# Side-chain changes in a minibinder against a putative sensor kinase

The target was a putative two-component sensor kinase from Bifidobacteriaceae, possibly a single domain of it.

Target sequence: MRQPAVPAEVGIAAQRAGLQSLIDEEESRLEALGFTGDNLLAEPCRPLTPETMRLLAGLLEELYANIANHADPGEWYAICVTFDTDAIHVSASDTIASDDTRLGLGSGLDRYRTIIETCGGTFQTHTEQAHWQLEAVIPINGDR

Starting minibinder, 74 residues: SKSEETAEINLEQFRIIIETFRQGQFREEDVFVMMDKSMGWLEEKGLKEILEEAKRLRREFEAAAAERRRREGQ

Structure prediction before any mutation:
């Protein structure tokens, strides 16, 4: 048994660090625009495939872009990523800016809805008055 | 007001985060940083009654963190 030097825990830590770096960068950009919010990331339960990492990173980038373009910077936003054995759970919330008239998801998030649902996940949004919420579940178990 | 509605959503997020933390997710220090930043925002908005509830939830989280450390042997 020759290759214990790169166990799953090392790969997980590197993936978390990469995701945390992405989130820190996006949080800094939102702070420059006047936003304050929650940005929480758990640690993956197992190493993610490169495809799943790209999907998660792309979804996060799109969520942060939507906050920057459509949310009220005077109101708290939230991004939260958690993991279980079989799935990644992504939640997001913000307050829609009073001068924003866009309806529905917009093309970027709608693309991610399609991708996630095609791979067996779920992608749900809810708007009540001006408060917008998203819950997405990305499967992990090798479904590509 | 809009900020009061946002703040109530924020408090509900605290409750969810505490429960998720009990299940073993998040680093303790990351949750404290988040809670302290949020309480600063509540204070800035002048939402005193909501801030007091956030302080209560922070004390609940302190207890949850102690319980998790005991469970995990740290």
């Amino acid at each position: 048994m020759r290759q214990p030097a790169v166990p799953a825990e090392v790969g997980i830590a590197a993936q978390r660090a990469g995701l945390q770096s992405l989130i820190d960068e996006e949080e800094s950009r939102l702070e420059a625009l006047g936003f304050t919010g929650d940005n929480l990331l758990a640690e993956p339960c197992r190493p993610l495939t490169p495809e799943t990492m790209r999907l998660l990173a792309g979804l996060l980038e799109e969520l942060y872009a939507n906050i920057a373009n459509h949310a009220d910077p005077g109101e708290w936003y939230a991004i939260c990523v958690t993991f279980d054995t079989d799935a990644i759970h992504v939640s997001a919330s913000d307050t829609i800016a009073s001068d924003d008239t866009r309806l529905g998801l917009g093309s970027g998030l709608d693309r991610y809805r399609t991708i996630i649902e095609t791979c067996g996940g779920t992608f749900q949004t809810h708007t009540e008055q001006a408060h917008w919420q998203l819950e997405a579940v990305i499967p992990i178990n090798g479904d590509r | 007001s809009k900020s009061e509605e946002t703040a109530e959503i924020n408090l509900e997020q605290f409750r969810i985060i505490i429960e998720t933390f009990r299940q073993g997710q998040f680093r303790e220090e990351d949750v404290f940083v988040m809670m302290d930043k949020s309480m600063g925002w509540l204070e800035e908005k002048g939402l005193k009654e909501i801030l007091e509830e956030a302080k209560r939830l922070r004390r609940e989280f302190e207890a949850a963190a102690a319980e998790r450390r005991r469970r995990e042997g740290q």

The site lay mostly on the target's strands, where Leu40, Trp76, Ala78 and Cys80 offered nonpolar surface among polar residues such as Arg16, Asp38, Glu75 and Thr82. The binder met it with its first two helices and the loop between them. All structures and binding effects here came from prediction, with nothing measured in a laboratory. Each variant was made from the best design so far, called the template, and compared with it.

## 1. I9V, N10H, Q25F

In the starting binder, Ile9 and Asn10 of helix 1 rested on target His131 and Trp76, respectively. Loop residue Gln25 lay against target Ala42 and Thr82 and hydrogen-bonded to the Phe83 backbone. The prediction placed this variant far below the template.

His10 gained hydrogen bonds to target Asp38 and Trp76, but Val9 and Phe25 only grazed the surface. Lost packing and the missing backbone bond may have outweighed that gain.

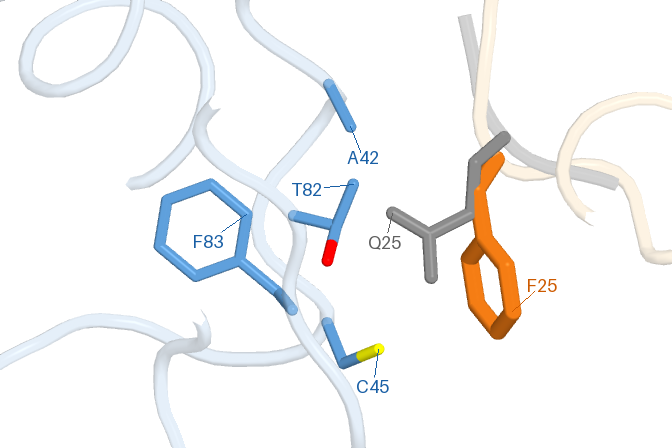
Q25F, with the old side chain gray, the new one orange, and target Ala42, Cys45, Thr82 and Phe83 blue. Each close-up shows one of several predicted models, with close polar atoms joined by dashes; a bond that most other predictions lack is treated as absent in the text.

## 2. Q25P, R27D, W41N

Along with Gln25, this variant replaced loop residue Arg27, which lay against target Arg16, and Trp41 of helix 2, which covered target Glu75 and Trp76. Modeling suggested much looser binding.

No reliable pose emerged, so any benefit from an acid near target Arg16 could not be assessed.

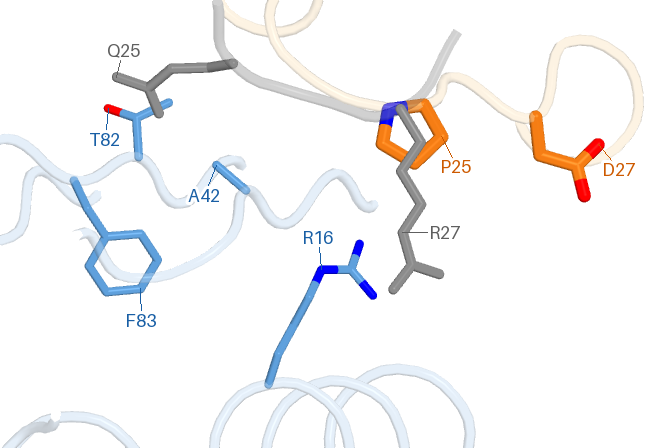
Q25P and R27D laid onto the template's pose, with target Arg16, Ala42, Thr82 and Phe83.

## 3. E5R, N10M, F26Y

Binder Glu5 hydrogen-bonded to target His131, Asn10 touched target Trp76, and loop residue Phe26 sat on target Leu40, Leu41, Ala42, Cys80 and Thr82. With these changes, predicted binding improved, and the variant became the template.

Arg5 formed a salt bridge with target Glu128, Met10 stayed on the tryptophan, and Tyr26 kept the ring's contacts except Cys80. Binder Ser38 also gained a hydrogen bond to target Asp38. This variant alone could not apportion the credit.

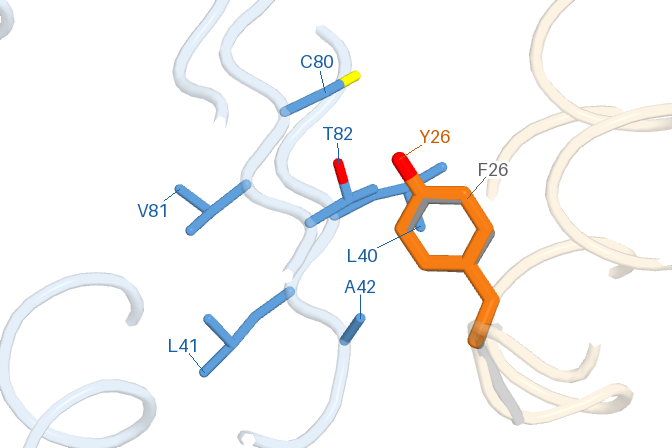
F26Y among target Leu40, Leu41, Ala42, Cys80 and Thr82.

## 4. M10N

Binder Met10, lying on target Trp76, reverted to asparagine. The variant was predicted to bind worse.

Asn10 still reached the ring, but the bond from binder Ser38 to target Asp38 disappeared. In this template, methionine's flexible, nonpolar chain probably suited the indole better than a short amide did.

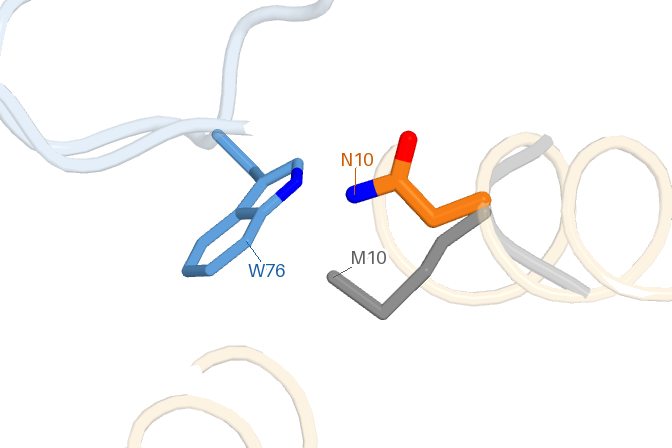
M10N beside target Trp76.

## 5. T20I, R27T, W41F

Thr20 of binder helix 1 only brushed target Thr82, while Arg27 met target Arg16 and Trp41 covered target Glu75 and Trp76. The calculation put the variant below the template.

Ile20 settled against Thr82, Phe41 kept both partners, and binder Tyr26 bonded to the backbone of target Val81. Thr27 made no lasting contact, so arginine's packing may have been useful despite the like charges, though either other change could have been responsible.

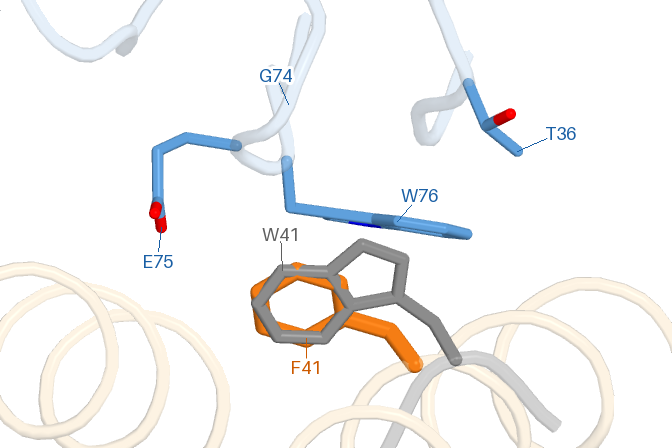
W41F with target Thr36, Gly74, Glu75 and Trp76.

## 6. T6K, Q13I, D30V

Binder Thr6 hydrogen-bonded to target Glu75 and Thr95, Gln13 bonded to target Ser93, and Asp30 formed a salt bridge with target Arg16. The model indicated greatly loosened binding.

The binder could not be placed with confidence. Removing several polar contacts at once was a plausible cause, as was crowding by the long lysine.

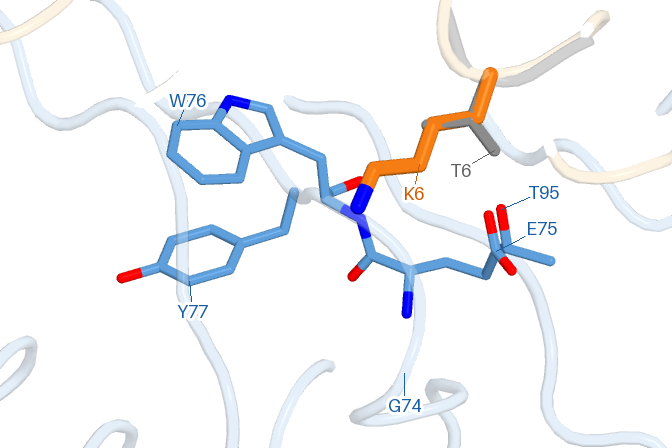
T6K superimposed on the template's pose, near target Glu75, Trp76 and Thr95.

## 7. I9L, M34K, S38G

Binder Ile9 touched target His131. On helix 2, Met34 lay across target Asp38 and Leu40, and Ser38 contacted target Asp38 and Trp76. These changes sharply weakened predicted binding.

Leu9 kept its partner, while Gly38 scarcely reached the tryptophan. Lys34 gained a salt bridge to target Glu27 and a bond to the Asn39 backbone, but these may not have repaid the cost of partly burying a charge beside Leu40.

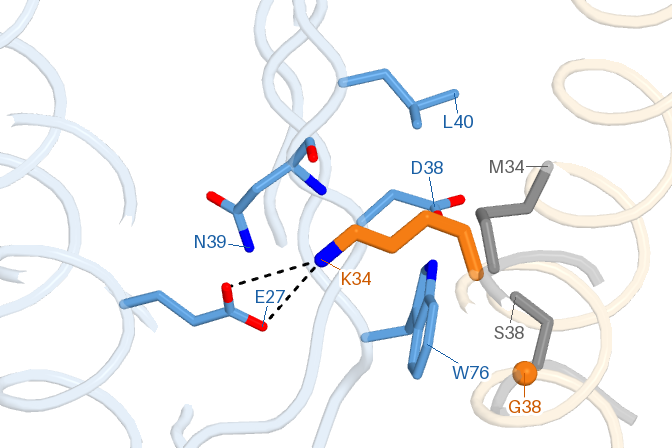
M34K and S38G with target Glu27, Asp38, Asn39, Leu40 and Trp76.

## 8. I9N, Q13F, D30W

Binder Ile9, Gln13 and Asp30 contacted target His131, Ser93 and Arg16, respectively. The variant was expected to bind about as well, and the template stayed.

Asn9 hydrogen-bonded to His131, Phe13 found target Ala78 and Cys80, and Trp30 leaned on Arg16. Binder Arg27 left Arg16, and binder Lys37 lost its salt bridge to target Glu27. New packing may have offset the lost charge pairs.

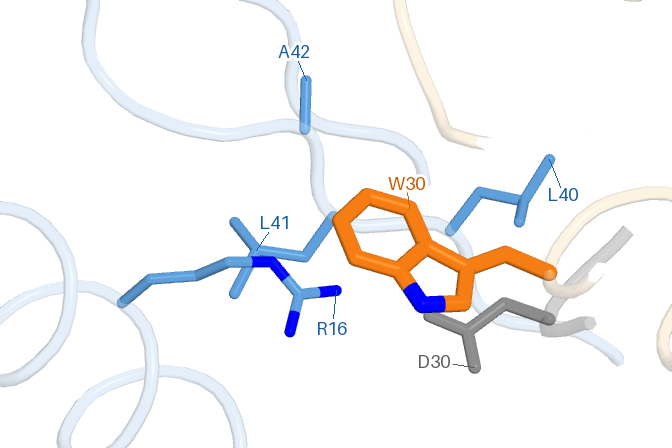
D30W near target Arg16, Leu40, Leu41 and Ala42.

## 9. T20N

Binder Thr20 made only glancing contact with target Thr82. The prediction ranked T20N above the template, and it was carried forward.

Asn20 now packed against that threonine. Its amide extends farther than threonine's branched side chain and probably closed a small gap while remaining comfortable in water.

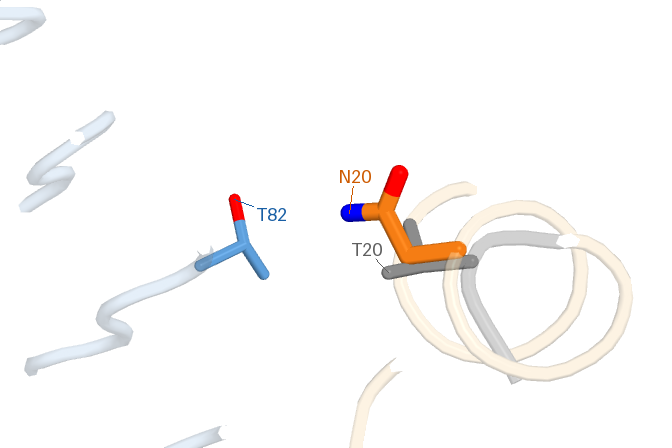
T20N beside target Thr82.

## 10. D30E

Asp30 of binder helix 2 was paired with target Arg16. The modeled complex suggested that glutamate did not change binding, and it was not kept.

Glu30 made the same salt bridge, so the flexible arginine apparently accommodated either length of acid.

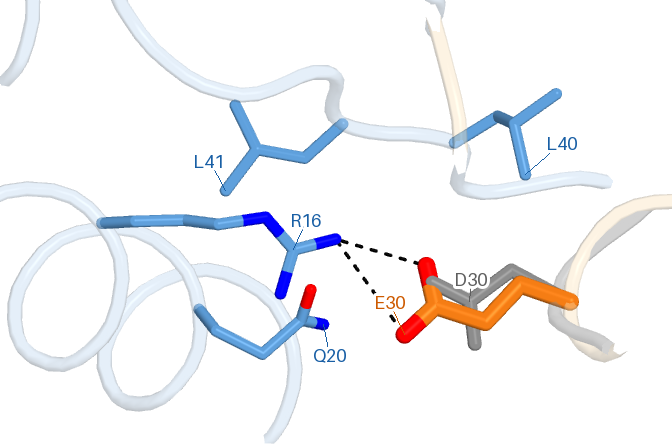
D30E with target Arg16, Gln20, Leu40 and Leu41.

## 11. T6S

Binder Thr6 bonded to target Glu75 and Thr95 and touched Trp76. Introducing serine left predicted binding essentially unchanged, and threonine stayed.

Ser6 kept both hydrogen bonds but lost the tryptophan contact, while binder Lys37 picked up target Thr36. The hydroxyl seemed to matter more than the methyl group.

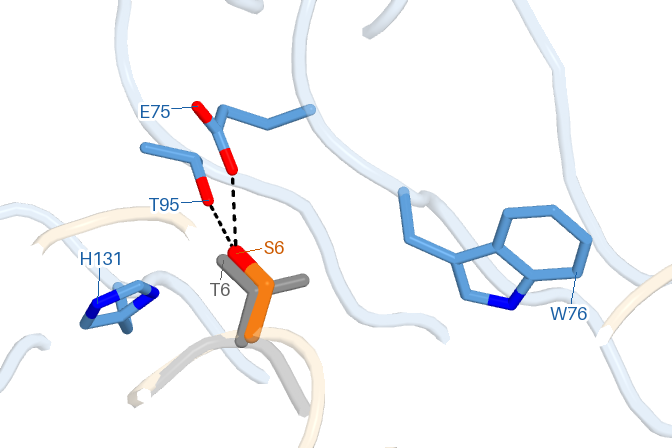
T6S with target Glu75, Trp76, Thr95 and His131.

## 12. R5E

Binder Arg5 paired with target Glu128 and rested on His131. The R5E variant bound about as well in the model and was set aside.

Glu5 traded the salt bridge for a hydrogen bond to His131. Tolerance of a charge reversal suggested that E5R had contributed little to variant 3.

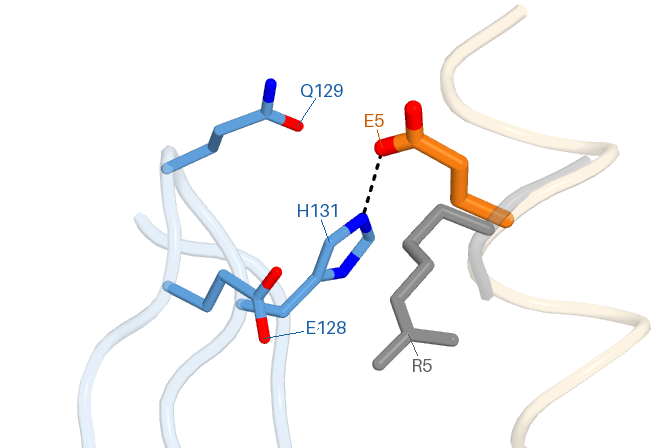
R5E near target Glu128, Gln129 and His131.

## 13. T6S, Y26F, S38G

Binder Thr6 bonded to target Glu75 and Thr95, Tyr26 covered the patch around target Leu40, and Ser38 bonded to target Asp38. The computed ranking was level with the template, which was retained.

Ser6 preserved its bonds, Phe26 regained target Cys80, and binder Lys37 and Trp41 reached target Thr36. Gly38 gave up its hydrogen bond with no net penalty, making M34K the likelier source of trouble in variant 7.

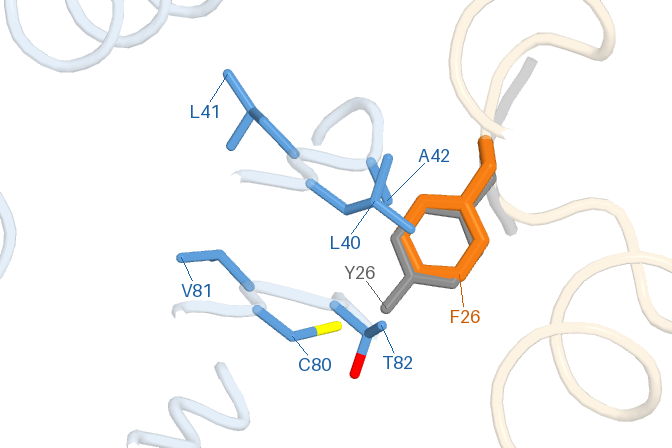
Y26F among target Leu40, Leu41, Ala42, Cys80 and Thr82.

## 14. T6R, N20R, K37I

Binder Thr6 held target Glu75 and Thr95, Asn20 touched target Thr82, and Lys37 engaged target Glu27 and the Gly37 backbone. Modeling pointed to far looser binding.

There was no trustworthy pose to interpret. As in variant 6, a long cation had replaced Thr6, hinting at limited room there, although other changes accompanied it both times.

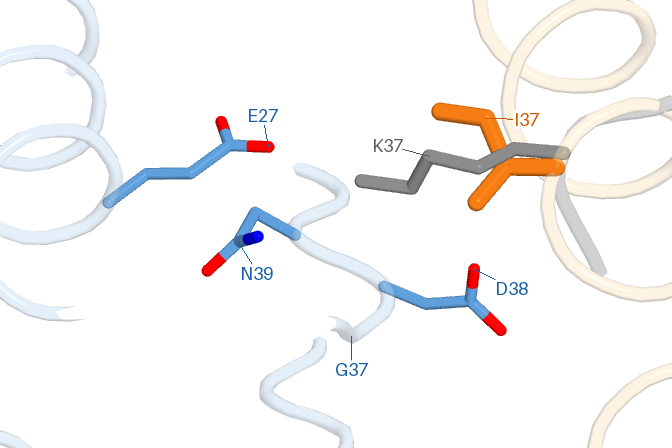
K37I laid onto the template's pose, with target Glu27, Gly37, Asp38 and Asn39.

## 15. S3H, I9R, W41D

Binder Ser3 bonded to target Glu75, Ile9 touched target His131, and Trp41 covered target Glu75 and Trp76. The changes left computed binding much the same and were not adopted.

His3 and Arg9 kept their partners, and Asp41 still touched Trp76. Binder Lys2 and Thr6 lost target Thr95, and Arg5 lost its salt bridge. The contacts did not explain why this cost so little.

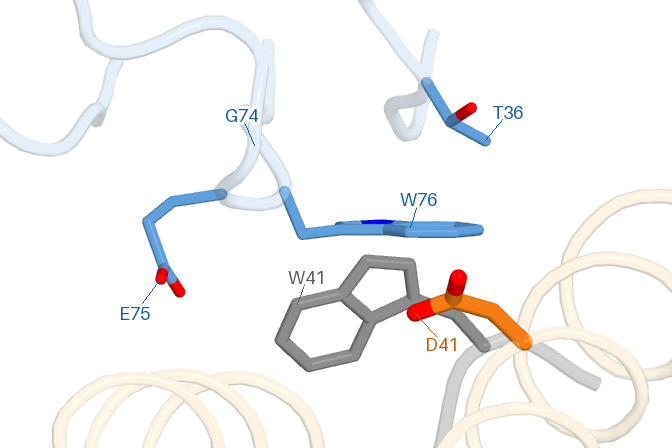
W41D with target Thr36, Gly74, Glu75 and Trp76.

## 16. R5E, M10N, M34F

Binder Arg5 contacted target Glu128 and His131, Met10 lay on target Trp76, and Met34 spanned target Asp38 and Leu40. The variant was predicted to bind better and became the template.

Glu5 bonded to His131 and Asn10 stayed on Trp76. Phe34 kept methionine's partners and added target Asn39, Trp76 and Ala78. Binder Val31, Lys37 and Trp41 gained packing, although Lys37 lost its salt bridge and Ser38 its hydrogen bond. Neither reversion had helped alone, so a ring filling the space between target Leu40 and Trp76 was a plausible explanation, but M34F was never tested separately.

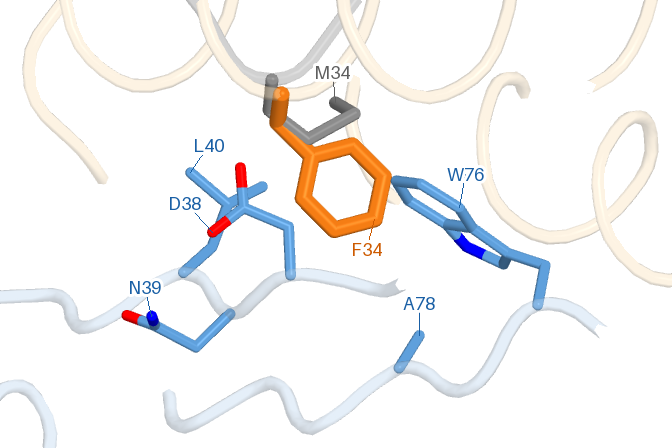
M34F among target Asp38, Asn39, Leu40, Trp76 and Ala78.

## 17. Q13K, N20D, E52K

Binder Gln13 now only skimmed target Ala78, Asn20 touched target Thr82, and Glu52 of helix 3 had no persistent target contact. The prediction put the variant level with the template, which stayed.

Lys13 reached target Cys80 and bonded to Ser91, Asp20 kept its contact, and Lys52 remained uninvolved. Binder Asn10 gained a bond to target Trp76. The added hydrogen bonds perhaps merely replaced bonds to water.

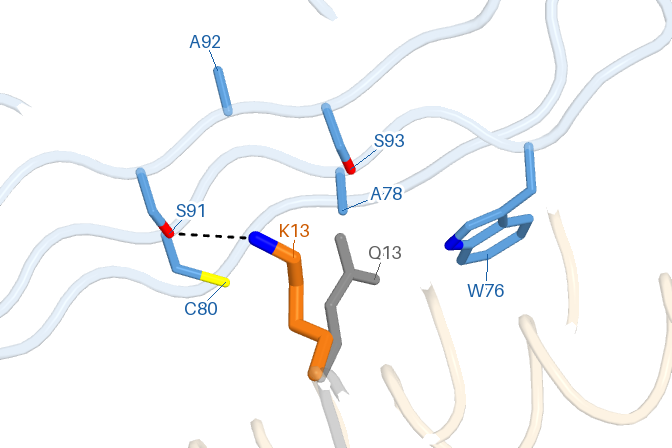
Q13K near target Trp76, Ala78, Cys80, Ser91 and Ser93.

## 18. Q25M, V33Y, K37V

Binder Gln25 and Lys37 hydrogen-bonded to the target backbone at Phe83 and Gly37 and packed nearby, while Val33 hardly reached target Asp38. The modeled complex suggested looser binding.

Tyr33 lay against Asp38, Met25 kept only target Thr82, and Val37 kept only target Trp76. Binder Asn20 also lost its packing. Nonpolar side chains could not replace the backbone bonds, which probably contributed to the decline.

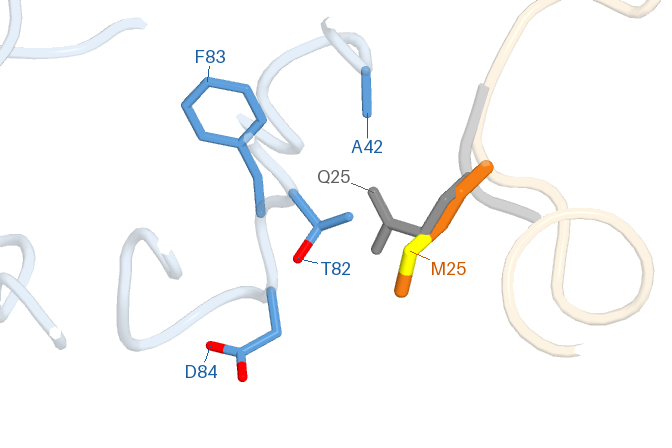
Q25M with target Ala42, Thr82, Phe83 and Asp84.

## The best design and what this target wants

Variant 16 was the best overall and was predicted to bind far better than the start, from which it differed by T20N, F26Y and M34F.

Final sequence: SKSEETAEINLEQFRIIIENFRQGQYREEDVFVFMDKSMGWLEEKGLKEILEEAKRLRREFEAAAAERRRREGQ

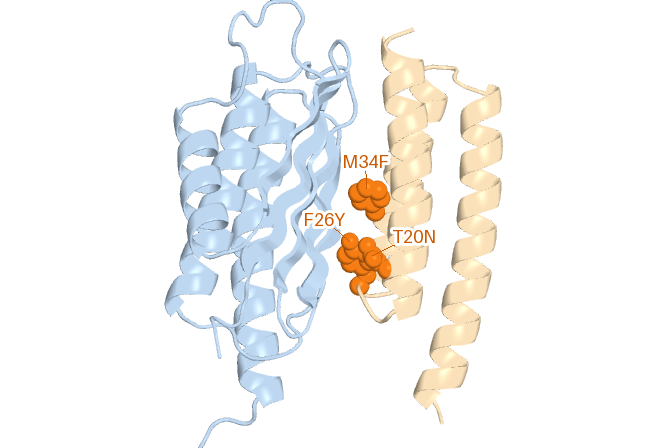
The final complex, with the target pale blue, the binder pale orange and side chains that differ from the start as orange spheres.

The predictions favored aromatic cover for the target's nonpolar strand surface: phenylalanine at binder position 34, between target Leu40 and Trp76, and tyrosine or phenylalanine at 26, with binder Ile17 and Val31 also against Leu40. Asparagine was preferred to threonine at 20. Methionine beat asparagine at 10 alongside Met34, but was untested with Phe34.

Around that center, the favored designs kept a small hydroxyl side chain at 6 for target Glu75 and Thr95, Gln25 and Lys37 for bonds to the target backbone, and an acid at 30 facing target Arg16, although tryptophan was tolerated there in one combination. Binder positions 3, 5, 9, 13 and 41 accepted quite different residues in at least some variants.

The predictions disfavored variants with lysine at 34, a long cation at 6, or nonpolar replacements at 25 and 37, though each of these warnings came from combined changes. An added salt bridge or hydrogen bond was, by itself, a poor guide to better predicted binding.